# Mutating a minibinder against a beta-lactamase hydrolase-like protein

The target was the beta-lactamase hydrolase-like protein phosphatase-like domain-containing protein from Hyphomicrobiales.

Target sequence: MEIRSVNEDFAVAGQIAPGNVAEIASAGFKSIVCNRPDTEDGAVPHDAVEEAARAAGLEFRFLPVVSGAITQEDVKGMAAILGELPHPVLAYCRSGTRCLNLYGLVQQIKG

Starting binder sequence: SFNYGKMSEEERRQFRKSLPKMMAKNRRVGMHIIEENIEHMRRNGGYDPKEARDDVQDMEKDLASMERWHQEIISQR

The two are predicted to dock like this:
């Protein structure tokens, strides 16, 4: 599993499985965010990952974002989630690039 | 601050200026992420060329969506 740090508070990854959560916790992450809709071909249902995350003591949030259709609500929702969660946060989608772009938009809004 | 109300005129001006630079950076970093994912799949026997093409297409869709979203935000109160 490849994790790419964006900064000291935030990293991105492609699709993860429940079995990856122990590695994520051992790397020092405190929270996981799923940005991949469950209906997407190849998606692991987010609730399976959430169950593993909570069992490992991590916070979890589900904010599905449709590739090619990022909305204002998505950006506002992600900003609120990142303000609530303990850091560092790992966000995942299919490849990690959707999470990267969503985070970029969050960083552009209001400084 | 996470105040996500309406953007002020100055905020919209700064956003319009900064967004192209952020998009160019994210395209470069995103392509690097995709290349690393492909290499990982090849090493572990899971490489699928369709997945690679879909990853690139998704990133391109996201970048186009950001441009449309930017125009929508600037045009709103």
């Amino acid at each position: 599993m490849e994790i790419r740090s964006v900064n000291e508070d935030f990293a991105v990854a492609g699709q993860i499985a429940p079995g990856n959560v122990a590695e994520i916790a051992s790397a020092g992450f405190k929270s996981i965010v799923c940005n991949r809709p469950d209906t997407e071909d190849g998606a692991v249902p987010h609730d399976a990952v959430e169950e593993a995350a909570r069992a490992a003591g991590l916070e979890f949030r589900f904010l599905p974002v449709v590739s090619g259709a990022i909305t204002q609500e998505d950006v506002k929702g992600m900003a609120a989630i990142l303000g609530e969660l303990p850091h560092p946060v790992l966000a995942y989608c299919r490849s990690g690039t959707r999470c990267l772009n969503l985070y970029g938009l969050v960083q552009q809004i209001k400084g | 601050s996470f105040n996500y109300g309406k953007m002020s005129e100055e905020e919209r001006r700064q956003f319009r200026k900064s967004l192209p630079k952020m998009m160019a950076k994210n395209r470069r970093v995103g392509m690097h992420i995709i290349e690393e994912n492909i290499e990982h799949m090849r090493r572990n026997g899971g490489y699928d060329p369709k997945e690679a093409r879909d990853d690139v297409q998704d990133m391109e869709k996201d970048l186009a969506s950001m441009e449309r979203w930017h125009q929508e935000i600037i045009s709103q109160r």

All structures and changes in binding described here were computed, and none was checked by experiment.

1. The starting binder served as the template for S18K and D58E. In its first helix, S18 hydrogen-bonded to target Q108, while in its second, D58 made a backbone hydrogen bond to target S67 and a salt bridge with target R94. Predicted binding was reduced, and the template was kept. K18 only grazed Q108, and E58 exchanged the R94 salt bridge for one with target R98 while approaching the like charge of target E40. Either the lost bonds or the repulsion could have been responsible.

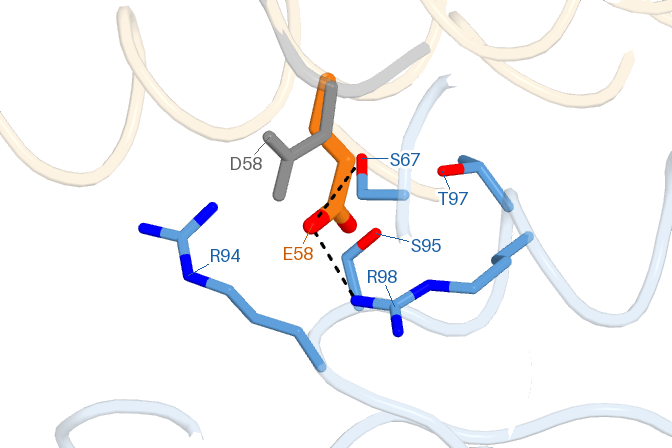
D58E is shown with the old side chain in gray, the new one in orange, and target residues including S67, R94 and R98 in blue. Dashes in these pictures mark polar contacts in a single prediction; the text goes by what most predictions agree on, which may be fewer bonds.

2. Y4D and F15H replaced two aromatic residues: Y4, in a binder loop, lay against target K76 and I109, and F15, in the first helix, against target Q108. This mutant was far inferior by the score and was dropped. H15 still reached Q108, but D4 found no stable partner, and binder M22, N26 and D54 each lost an interaction. Removing the tyrosine ring may have loosened the wider interface, although its effect was not separated from that of F15H.

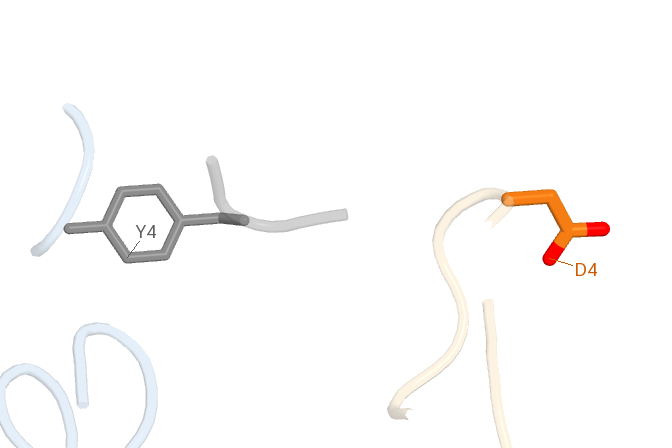
Y4D is shown with the old binder laid onto the new pose and no target residue near enough to draw.

3. M59H changed a second-helix methionine that rested on target T97. Predicted binding improved, and the mutant became the template. H59 kept the T97 contact and added a hydrogen bond to target N101, while binder F15 gained contact with target I109. Histidine probably suited this partly polar site because its ring offers both a packing surface and nitrogens for hydrogen bonding.

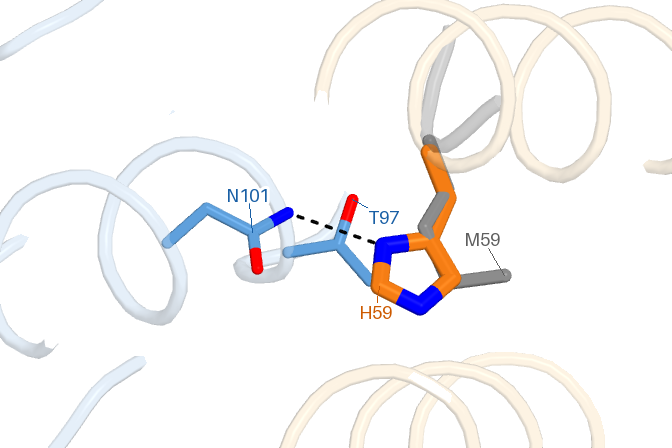
M59H is shown beside target T97 and N101.

4. N26L altered a first-helix asparagine that touched target L100 and hydrogen-bonded to both the L100 backbone and target N101. The score placed this mutant below the template, so N26 stayed. Leucine fitted against target L100, N101 and G104, but its side chain could make neither hydrogen bond. The added nonpolar contact apparently did not repay the loss of a well-placed amide.

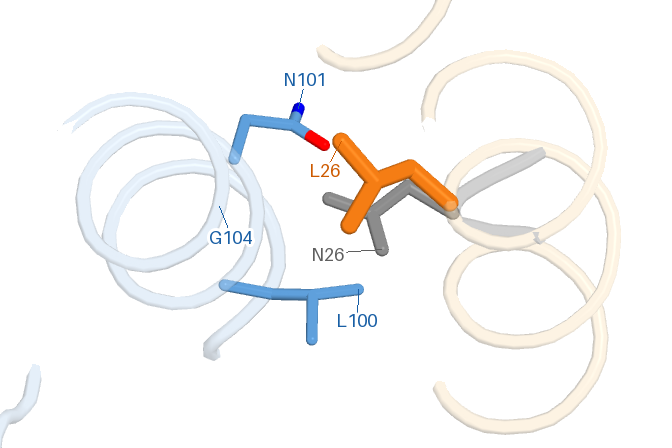
N26L is shown with target L100, N101 and G104.

5. N26W removed the same hydrogen-bonding asparagine and was paired with W69Y, at a second-helix tryptophan that contacted target I70 and L105. Predicted binding was greatly reduced, and neither mutation was kept. W26 lay on target L100 and G104 without the old hydrogen bonds, while Y69 met target Q72, V75 and L105. Binder F15 and M22 also lost some packing. The missing amide probably hurt again, though the smaller ring at position 69 may have added to the cost.

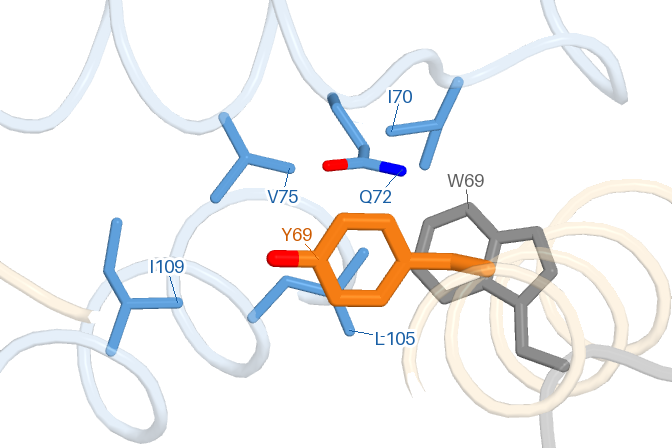
W69Y is shown among target I70, Q72, V75, L105 and I109.

6. N26L was next combined with I33D. In the template, N26 bonded to target L100 and N101, and I33, two turns along the helix, leaned on target R4 and T97. The pair proved far inferior by the score and was discarded. No reliable bound structure was predicted, so the new contacts could not be read. Because N26L alone had cost less, I33D likely added harm, perhaps by putting a charge where it would have to shed water on binding.

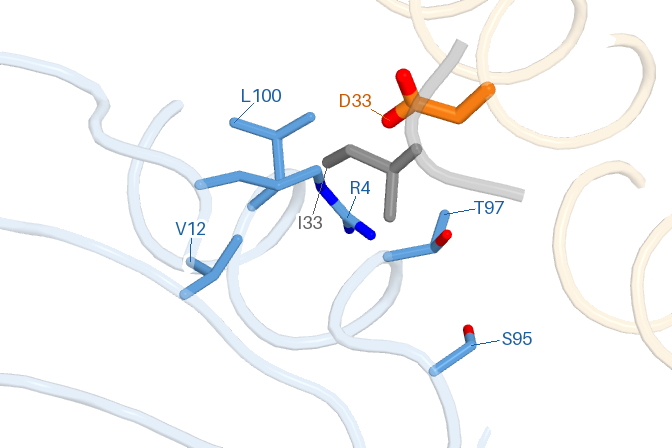
The I33D site is shown with target residues including R4, T97 and L100.

7. F15Y added a hydroxyl to the binder ring that contacted target Q108 and I109. Predicted binding was essentially unchanged, and the template retained F15. Y15 made only glancing contact with Q108, but binder L19 now settled against that residue. One contact may have compensated for the weakening of another.

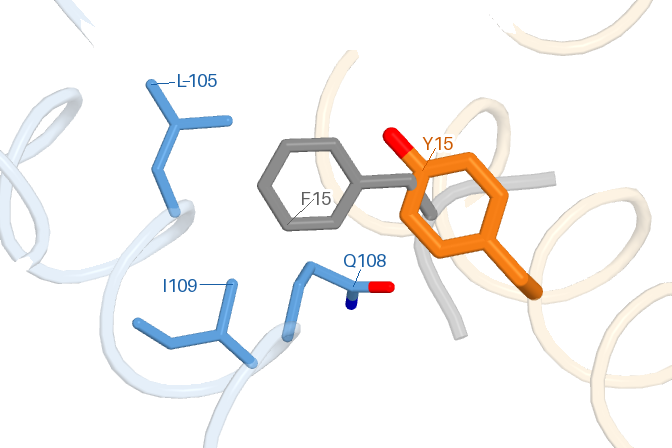
F15Y is shown near target L105, Q108 and I109.

8. M7L and N37Q changed a loop methionine that brushed target Q72 and a first-helix asparagine that hydrogen-bonded to the backbone of target S95. The mutant was about level with the template by the score and was not adopted. L7 skimmed target I109, and Q37 preserved the S95 bond while also lying against that residue. The longer amide seemed able to do the same job as the shorter one.

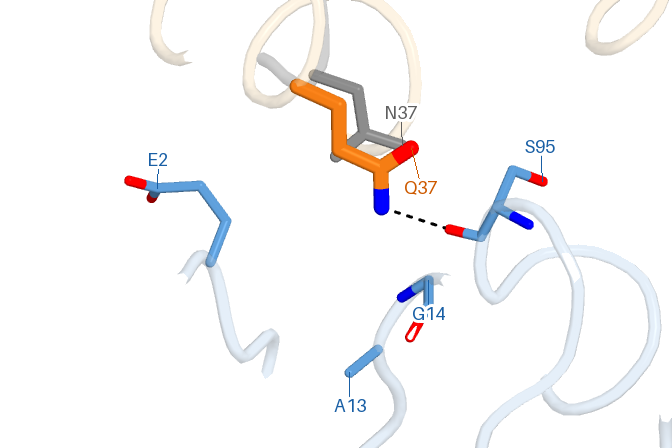
N37Q is shown with target E2, A13, G14 and S95.

9. M66R placed a charge in the second helix, where methionine had nestled against target N101 and L105. A large reduction in predicted binding followed, and M66 was retained. R66 hydrogen-bonded to target Q108 and the backbone of target G104. Meanwhile, binder S18 lost its bond to Q108, and binder F15 lost contact with target Q108 and I109. Arginine appeared to gain its bonds at the expense of existing interactions, and its charge may have been poorly suited to the surface around L105.

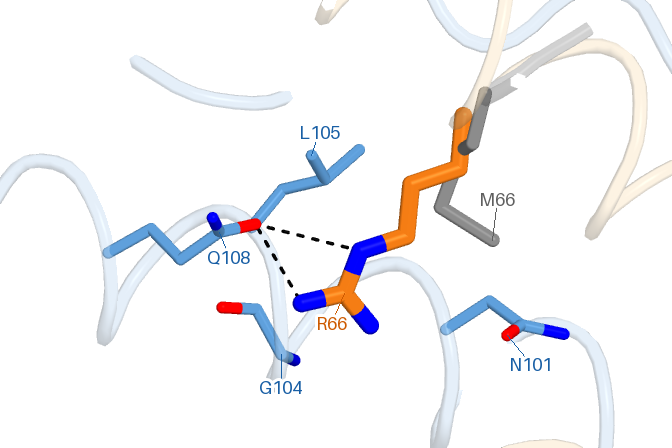
M66R is shown with target N101, G104, L105 and Q108.

10. E11W and L63D replaced a first-helix glutamate that formed a salt bridge with target K76 and a second-helix leucine that scarcely reached target N101. This mutant was inferior by the score and was set aside. W11 spread across target Q72, V75, K76 and I109, whereas D63 had no lasting target contact. The lost salt bridge, or the poor helix-forming tendency of aspartate, may have outweighed the new aromatic packing.

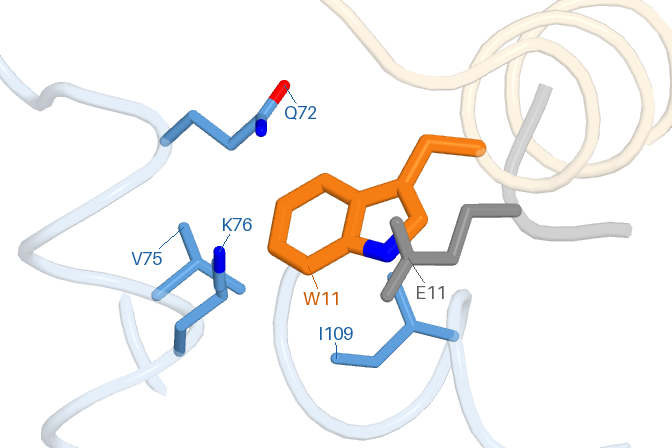
E11W is shown with target Q72, V75, K76 and I109.

11. H32E and D54L changed one residue in each helix. H32 had only marginal contact with target R4, and D54 hydrogen-bonded through its backbone to target R94. The mutant was superior by the score, and both mutations joined M59H in the template. E32 formed a salt bridge with R4, and L54 kept the backbone bond, which needs no particular side chain. The new charge pair was a plausible cause, but leucine also favors helices more than aspartate does, and neither mutation was tested alone.

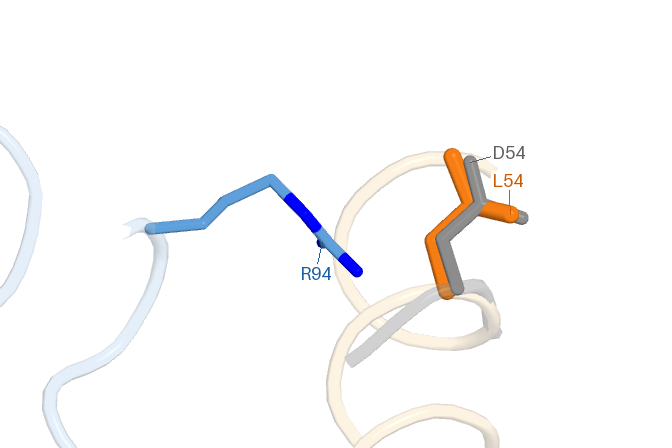
D54L is shown beside target R94.

12. V29L enlarged a first-helix side chain that sat against target L100. It left predicted binding about the same, so V29 remained. L29 contacted the same target leucine and gained no new partner, which suggested that either aliphatic residue could cover this spot.

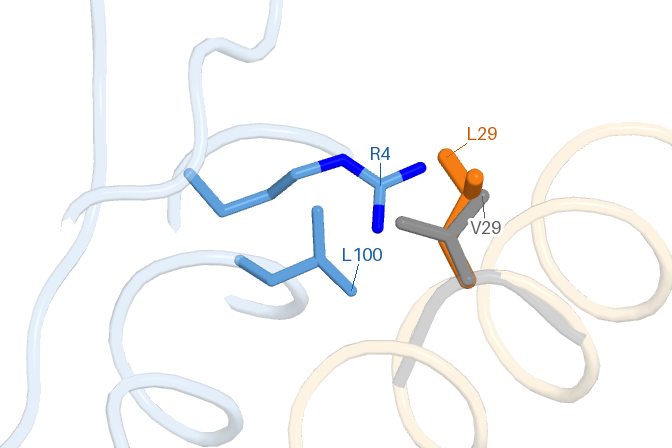
V29L is shown with target R4 and L100.

13. H40S shortened a residue late in the first helix that touched target M1 and E2 and hydrogen-bonded to E2. By the score, the mutant was neither superior nor inferior, and it was not carried forward. S40 lost M1 but kept both the contact and the hydrogen bond with E2. A small polar group appeared to be enough here.

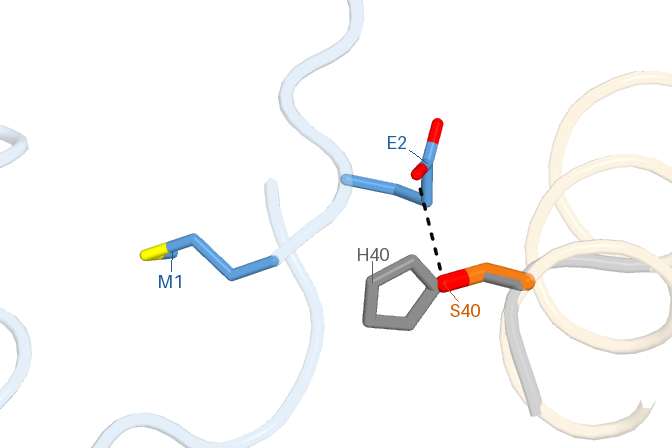
H40S is shown next to target M1 and E2.

14. M22H and E51D were made together. M22, in the first helix, covered target G104, L105 and Q108, while E51, in the second, was only loosely in touch with target R94. Predicted binding was sharply reduced, and the template stood. H22 retained only Q108, whereas D51 remained at the fringe of R94. The contacts pointed to the loss of methionine's flexible, nonpolar packing as the likelier cause, without excluding a role for E51D.

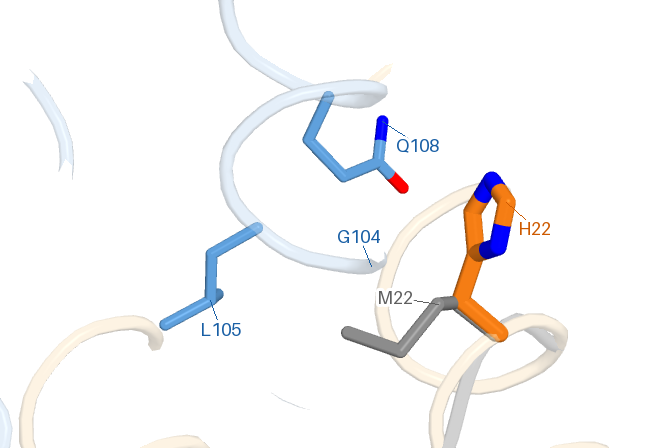
M22H is shown with target G104, L105 and Q108.

15. L19F introduced a ring in the first helix, where leucine had only just reached target L105 and Q108. The mutant was far superior by the score and became the template. F19 pressed against Q108 and hydrogen-bonded to it through the binder backbone. Binder F2, D62 and W69 gained contacts with target I109, I70 and Q108, respectively, although binder M22 lost L105. The larger side chain probably filled spare room and helped both helices seat more closely.

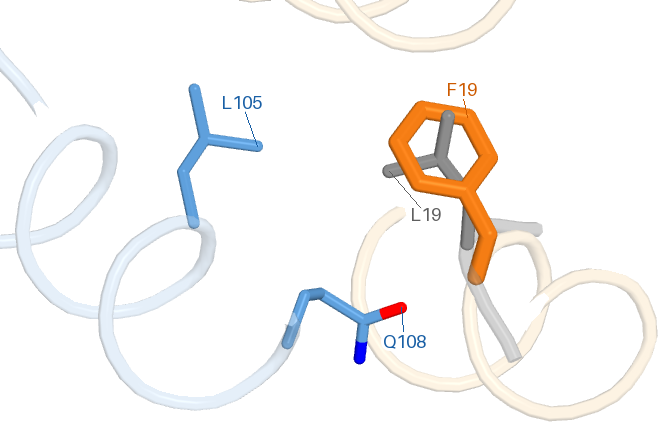
L19F is shown beside target L105 and Q108.

16. W69A cut back to a methyl group the binder tryptophan that now spanned target Q72, V75, L105, Q108 and I109. Predicted binding was greatly reduced, so W69 was kept. A69 held no consistent contact with the target, and the hydrogen bonds from binder F19 to Q108 and from binder D62 to target N101 disappeared. The broad indole ring likely anchored this region, a reading also consistent with the earlier double mutant containing W69Y.

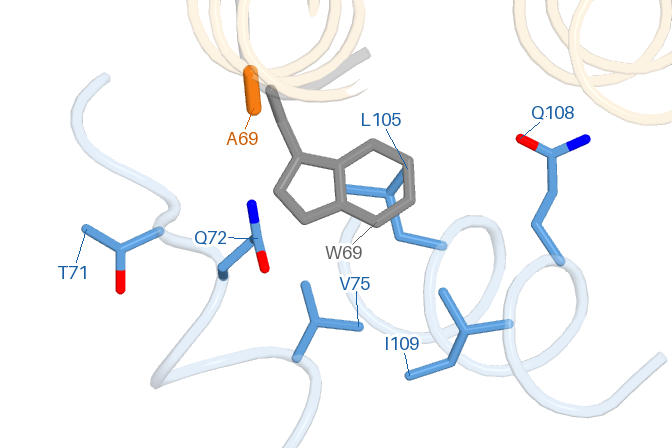
W69A is shown among target residues including Q72, V75, L105, Q108 and I109.

17. K61L removed the charge from a second-helix residue that lightly brushed target S67 and G68. Predicted binding was effectively unchanged, and K61 stayed. L61 merely grazed G68, so this position probably lay too far toward the rim for the exchange to matter.

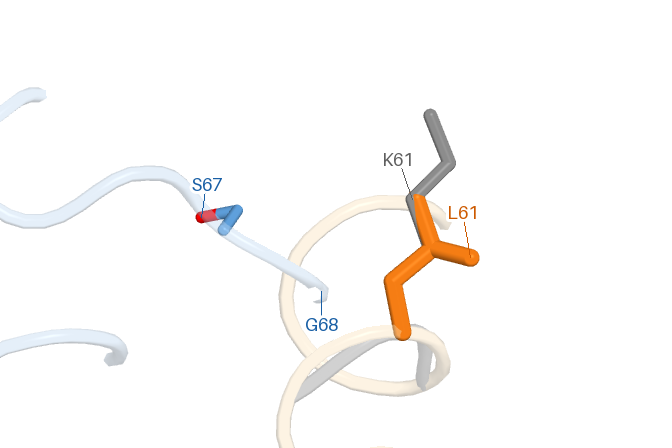
K61L is shown near target S67 and G68.

The best design overall was mutant 15, which carried L19F, H32E, D54L and M59H. Its predicted binding was greatly improved over that of the starting binder, and its interface was modelled with confidence.

Final binder sequence: SFNYGKMSEEERRQFRKSFPKMMAKNRRVGMEIIEENIEHMRRNGGYDPKEARLDVQDHEKDLASMERWHQEIISQR

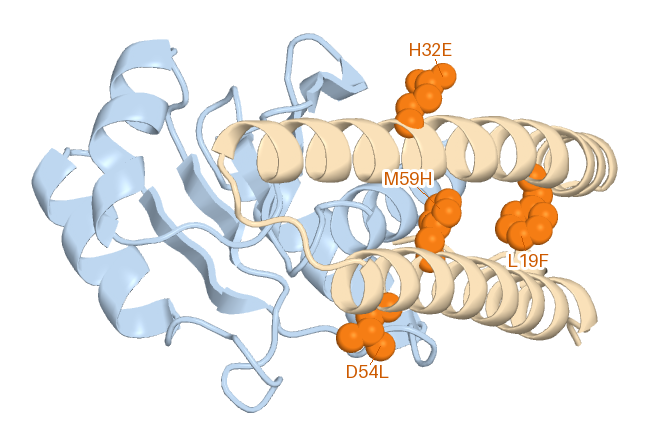
The final complex is shown with the target in pale blue, the binder in pale orange, and the side chains that differ from the start as orange spheres.

Taken together, the predictions favored large nonpolar side chains against the target helix bearing G104, L105, Q108 and I109: phenylalanine at binder position 19, tryptophan at 69, and methionine at 22 and 66. Around target T97, L100 and N101, they favored side chains that both pack and hydrogen-bond, namely binder N26 and H59, with aliphatic residues at 29 and 33. Acidic residues complemented the target's arginines in the final model, with binder E32 and E36 facing R4 and binder E51, D55 and D58 facing R94. Binder D62, S65 and R68 hydrogen-bonded to the target loop from S67 to I70.

The predictions tolerated tyrosine at binder position 15 and the substitutions tried at 7, 29, 37, 40 and 61. They disfavored replacing the N26 amide with a hydrophobic group, removing the W69 ring, or putting arginine at 66. With less certainty, because these mutations came in pairs, they also argued against aspartate at 4, 33 or 63 and histidine at 22. New contacts tended to improve predicted binding when the main existing hydrogen bonds and packing were preserved.